# Antibody Fv variants against ferrous iron transport protein A

The target is ferrous iron transport protein A from a Flavobacteriaceae bacterium: MKKLSQLKVGERATIASFEEDAVPVKLLELGCLPGNQIVLHSIAPLKDPICVELEGSQIAIRRETAVRIFVETV

The starting Fv, with VH and VL each numbered sequentially: VH: QVQLQQSDAELVKPGASVKISCKASGYNVNRYLLHWVKQKPEQGLEWIGYIVPKNGHSKYNEKFKGKATLTADKSSSTAYMQLNSLTSEDSAVYFCKMGLQAYWGQGTTLTVSS VL: DIVMTQSQKFMSTSLGNRVSVTCKASQNIDGLVAWFQQKPGQSPKTLIYSASTRKSGVPDRFTGSGSGTDFTLTINNVQSEDLAEYFCQQDDYLPLTFGGGTKLEIK

Every structure and binding effect described here is predicted by computation, not measured.

## CDR-H2 and the light-chain loops

The first variant is VH K54F + VL D30L + VL L96K. In the starting design, VH K54 grazes target P34 and G35, VL D30 lies against target K26 with a backbone hydrogen bond, and VL L96 rests on target V25. The variant ranks lower and yields no reliable pose. A charge beside the nonpolar valine may be costly, although no mutation is isolated.

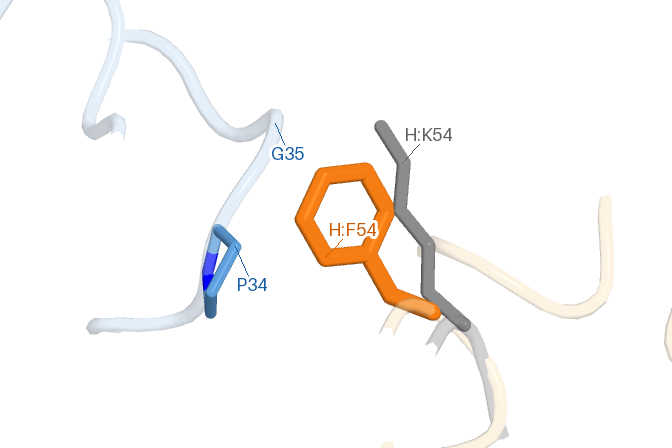
VH K54F near target P34 and G35, laid onto the earlier pose, with the old side chain gray, the new one orange and target residues blue. Throughout, dashed lines are the polar contacts of just the one model drawn; the discussion ignores those that don't recur across predictions.

VH Y50I + VH K97F replaces a tyrosine that sits against target L28 and a lysine just within reach of target E29. The pair is predicted to be very harmful. Without a dependable pose, contacts cannot explain why.

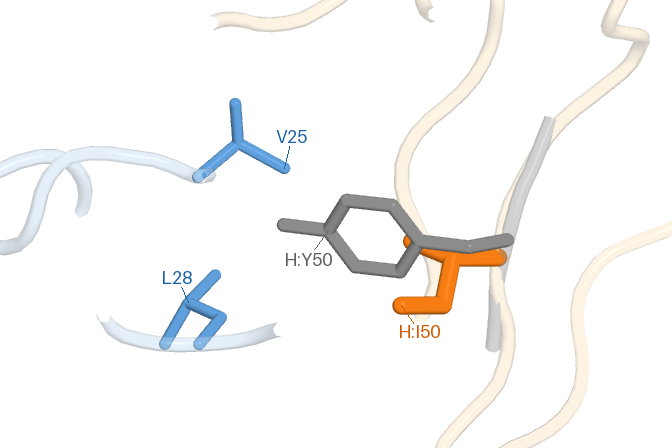
VH Y50I, laid onto the earlier pose, with target V25 and L28.

In VH K54R + VH H57Y + VL D91N, the outgoing lysine skims target P34 and G35, the histidine has no consistent partner, and the aspartate presses against the likewise negative target E29. This variant ranks higher and becomes the parent sequence. VH R54 settles onto target P34 and G35, while VH Y57 meets target F18 and E20 and hydrogen-bonds to target D21. VL N91 only brushes target V25, K26 and E29. Added packing and relief of charge repulsion probably outweigh the hydrogen bonds lost from VH Y32 and VL D30.

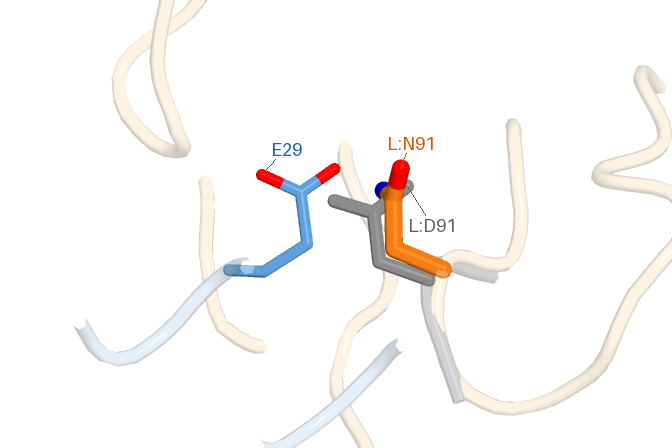
VL D91N beside target E29.

## CDR-H3, CDR-L3 and their neighbors

VH L100Q + VL L94M + VL L96Y replaces only leucines: the first lightly touches target E29 and L30, and the others lean on target V25. It ranks far lower than the parent sequence. No credible pose emerges, but the longer VL side chains may crowd the valine.

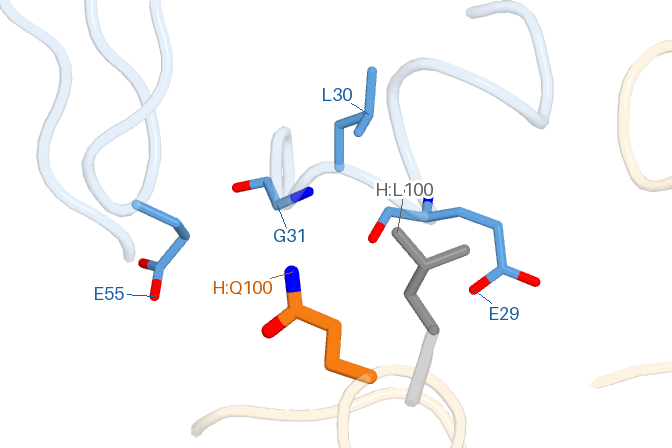
VH L100Q, laid onto the earlier pose, with target E29, L30, G31 and E55.

VH R31S + VH L100I + VL L94P alters an arginine hydrogen-bonded to target N36, the leucine near target E29 and L30, and a leucine on target V25. The combination is predicted to be strongly harmful, and its pose is uncertain. Serine may be too short to replace the arginine, and proline may distort CDR-L3.

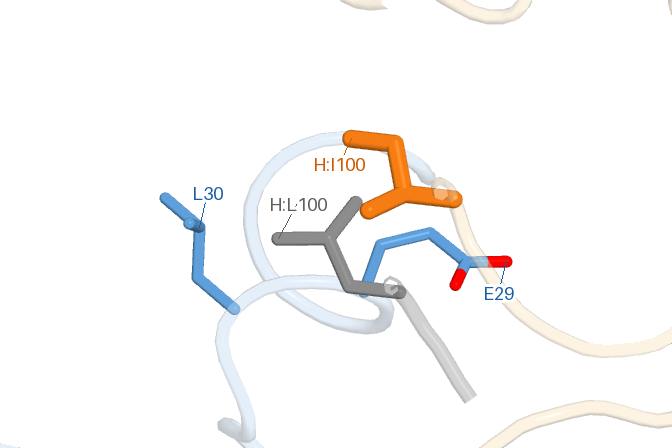
VH L100I with target E29 and L30.

Next comes VH Y57L + VH K59R + VL Y93F. In the parent sequence, VH Y57 engages target F18, E20 and D21, VH K59 forms a salt bridge with target D21, and VL Y93 grazes target V25 and K26. The mutations are predicted to be harmless but bring no gain, so they are not kept. VH L57 still covers target F18, VH R59 preserves the salt bridge, and VL F93 brushes target V25. This suggests that nonpolar contact matters more than hydrogen bonding at VH 57.

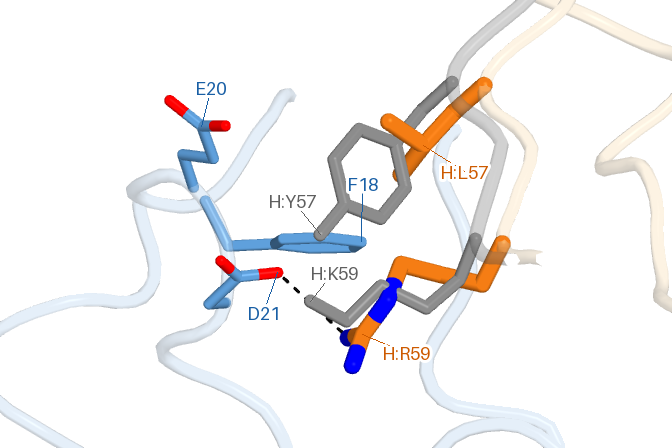
VH Y57L + VH K59R with target F18, E20 and D21.

VH N55T + VH L100M + VL D92F changes residues in marginal contact: the asparagine with target P34, the leucine with target E29 and L30, and the aspartate with target V25 and K26. Predicted to be helpful, all three mutations enter the parent sequence.

The pose shifts, and VH T55 has no steady contact. VH M100 lies along target K26 and E29, while VL F92 rests on target P24 and forms a backbone-to-backbone hydrogen bond with target V25. VH R54 gains a hydrogen bond to target N36 and a salt bridge with target E55. VH Y57 trades a hydrogen bond to target D21 for contact with target L33, and VH Y50 leaves target V25 and L28. A flexible methionine and an aromatic ring against proline plausibly improve the fit, though their shares cannot be separated.

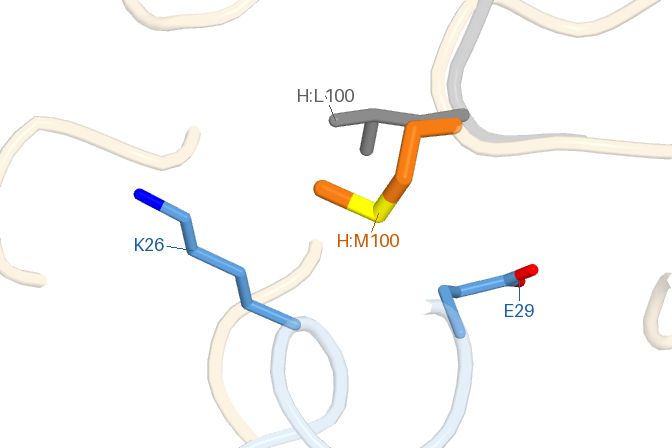
VH L100M with target K26 and E29, the old binder laid onto the new pose.

VH R54Y + VL N91F replaces the arginine that now reaches target N36 and E55, and an asparagine skirting target V25 and K26. The variant ranks far lower. VH Y54 finds no stable partner, VL F91 remains in slight contact, and VL F92 comes off target P24. Either the lost polar contacts or the extra bulk in CDR-L3 could be responsible.

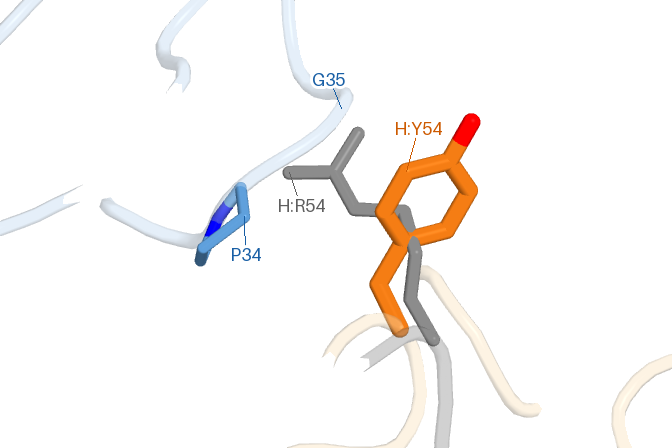
VH R54Y with target P34 and G35, the old binder laid onto the new pose.

In VL F92V + VL Y93F, the outgoing phenylalanine holds target P24 and V25, and the tyrosine covers target A22, V23 and P24. This pair is predicted to be harmful. Both replacements only graze the target, the pose moves, and VH R54 loses target N36 and E55. Valine may be too small to cover the proline. However, VL Y93F was tolerated only in another pose and with other mutations, so it may also contribute.

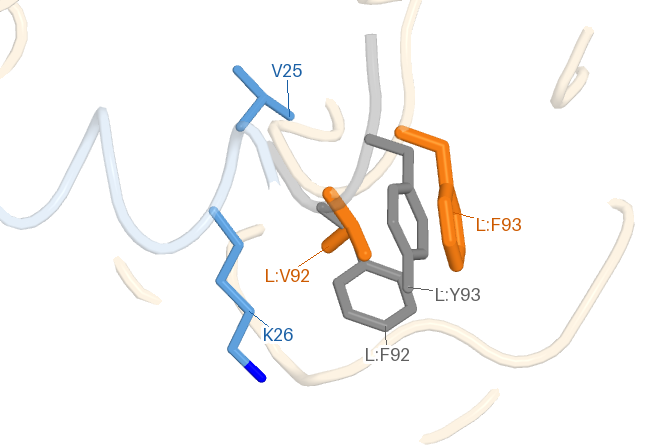
VL F92V + VL Y93F with target V25 and K26, the old binder laid onto the new pose.

## The heavy-chain loops and their border with CDR-L3

VH P53I + VH A102S involves residues with no steady target contact. It ranks higher and becomes the parent sequence. Neither new side chain engages the target, although VH Y57 regains target F18 and VH R54 loses its salt bridge with target E55. The contacts do not clearly explain the gain, which may come from altered loop shape.

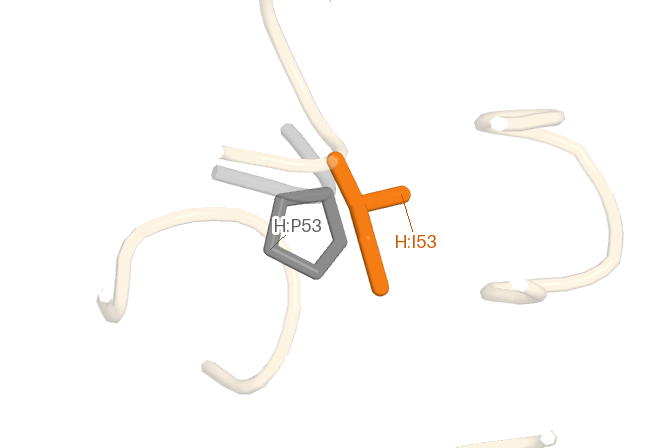
VH P53I, with no target residue close enough to be drawn.

VH Y57D + VH M100N replaces the ring spanning target F18, L33 and P34 and the methionine along target K26 and E29. The result ranks lower. VH D57 retains only target P34, VH N100 retains only target E29, and VH K59 loses its salt bridge, now with target E20. The short polar side chains probably cover too little surface, and aspartate may also be repelled by target E20.

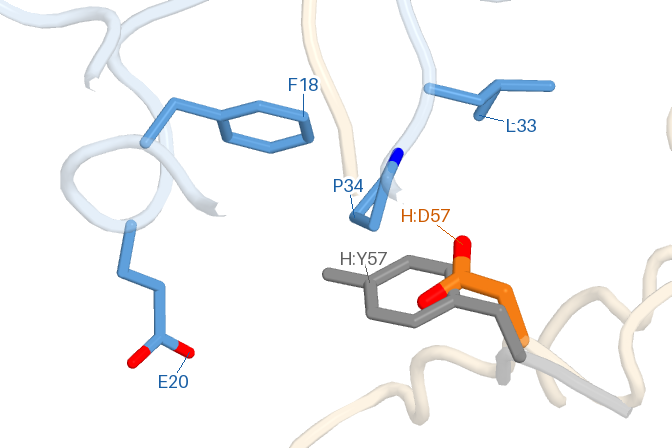
VH Y57D with target F18, E20, L33 and P34.

The residues changed in VH L33H + VH Y50F + VH Y57R all contact target L33. In addition, VH L33 meets target L28 and E29, VH Y50 meets target L28, and VH Y57 meets target F18 and P34. The variant is predicted to be very harmful. Its placement is unresolved, but histidine and arginine likely suit this largely hydrophobic patch poorly.

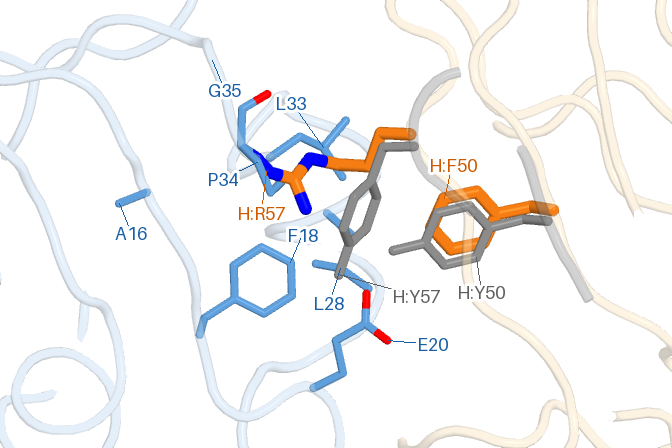
VH Y50F + VH Y57R, laid onto the earlier pose, with target residues including F18, L28, L33 and P34.

VH Y32H + VL Y93D + VL L94P affects a tyrosine grazing target E29, another lying on target V23 and P24, and a leucine against target V25 and L28. It ranks far lower. VH H32 keeps the faint contact, but VL D93 disengages, VL P94 holds only target V25, and VL F92 loses its packing against target P24. The damage therefore appears to center on CDR-L3.

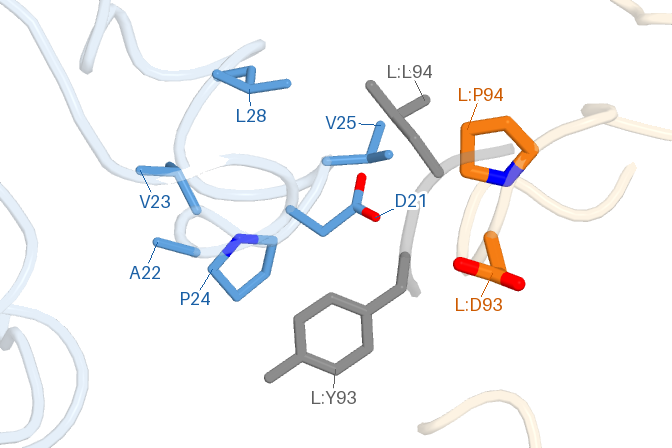
VL Y93D + VL L94P with target D21 through V25 and L28.

In VH L33S + VH G99A + VL L94P, the original VH leucine contacts target L28, E29 and L33, the glycine just reaches target E29, and the VL leucine covers target V25 and L28. These mutations are predicted to be strongly harmful and leave no trustworthy pose. Removing leucines around target L28 is a plausible cause.

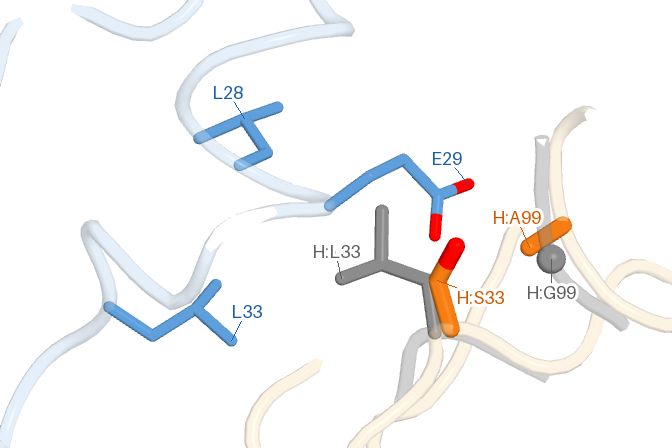
VH L33S + VH G99A, laid onto the earlier pose, with target L28, E29 and L33.

VH L33N + VH Y57N puts asparagine in place of the leucine on target L28, E29 and L33 and the tyrosine on target F18, L33 and P34. The variant ranks far lower. Its pose is unreliable, but small amides presumably cannot reproduce the nonpolar packing around target L33.

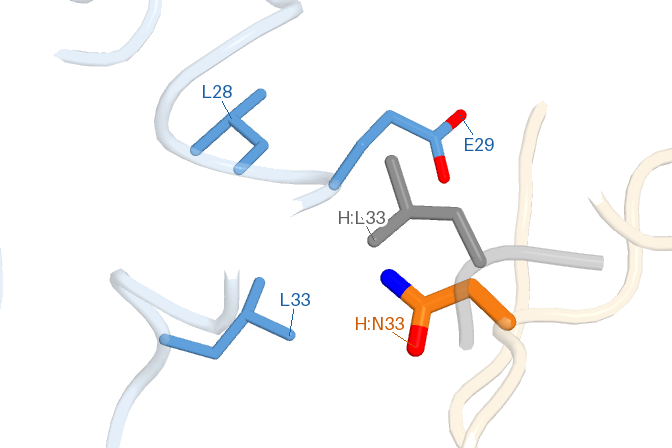
VH L33N, laid onto the earlier pose, with target L28, E29 and L33.

## The interface as a whole

The best design carries VH P53I + VH K54R + VH N55T + VH H57Y + VH L100M + VH A102S + VL D91N + VL D92F. It ranks far higher than the starting Fv, and its interface is predicted with confidence.

Its sequence is: VH: QVQLQQSDAELVKPGASVKISCKASGYNVNRYLLHWVKQKPEQGLEWIGYIVIRTGYSKYNEKFKGKATLTADKSSSTAYMQLNSLTSEDSAVYFCKMGMQSYWGQGTTLTVSS VL: DIVMTQSQKFMSTSLGNRVSVTCKASQNIDGLVAWFQQKPGQSPKTLIYSASTRKSGVPDRFTGSGSGTDFTLTINNVQSEDLAEYFCQQNFYLPLTFGGGTKLEIK

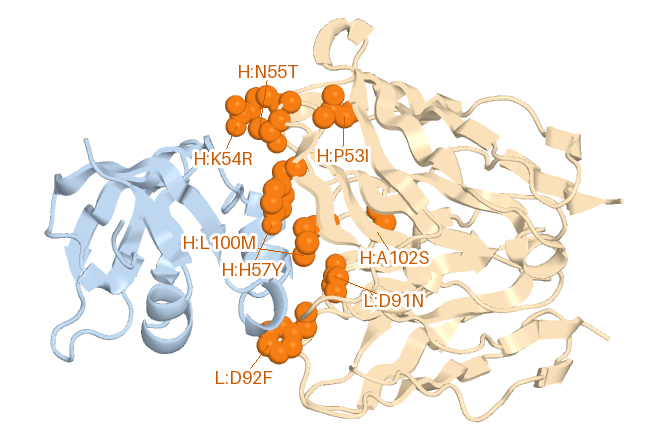
The final complex, with the target pale blue, the binder pale orange and side chains that differ from the start as orange spheres.

Because every variant combines mutations, preferences at single positions remain inferences. The predictions favor hydrophobic cover over two adjoining patches. VH L33, Y50, V52 and Y57 supply aliphatic and aromatic side chains for target F18, L28, L33 and P34. In CDR-L3, aromatic VL F92 and Y93 cover target P24, while VL L94 and L96 flank target V25.

Around these patches, the modelled interface favors positive side chains at VH 31, 54 and 59, facing target E55, N36 and E20 respectively. Near target E29, it favors hydrogen bonding from VH H35, a flexible nonpolar residue at VH 100 and a small neutral one at VL 91. The predictions argue against small polar or charged replacements at VH 33, VH 57 and VL 93, against proline at VL 94, and against charge or added bulk at VL 96.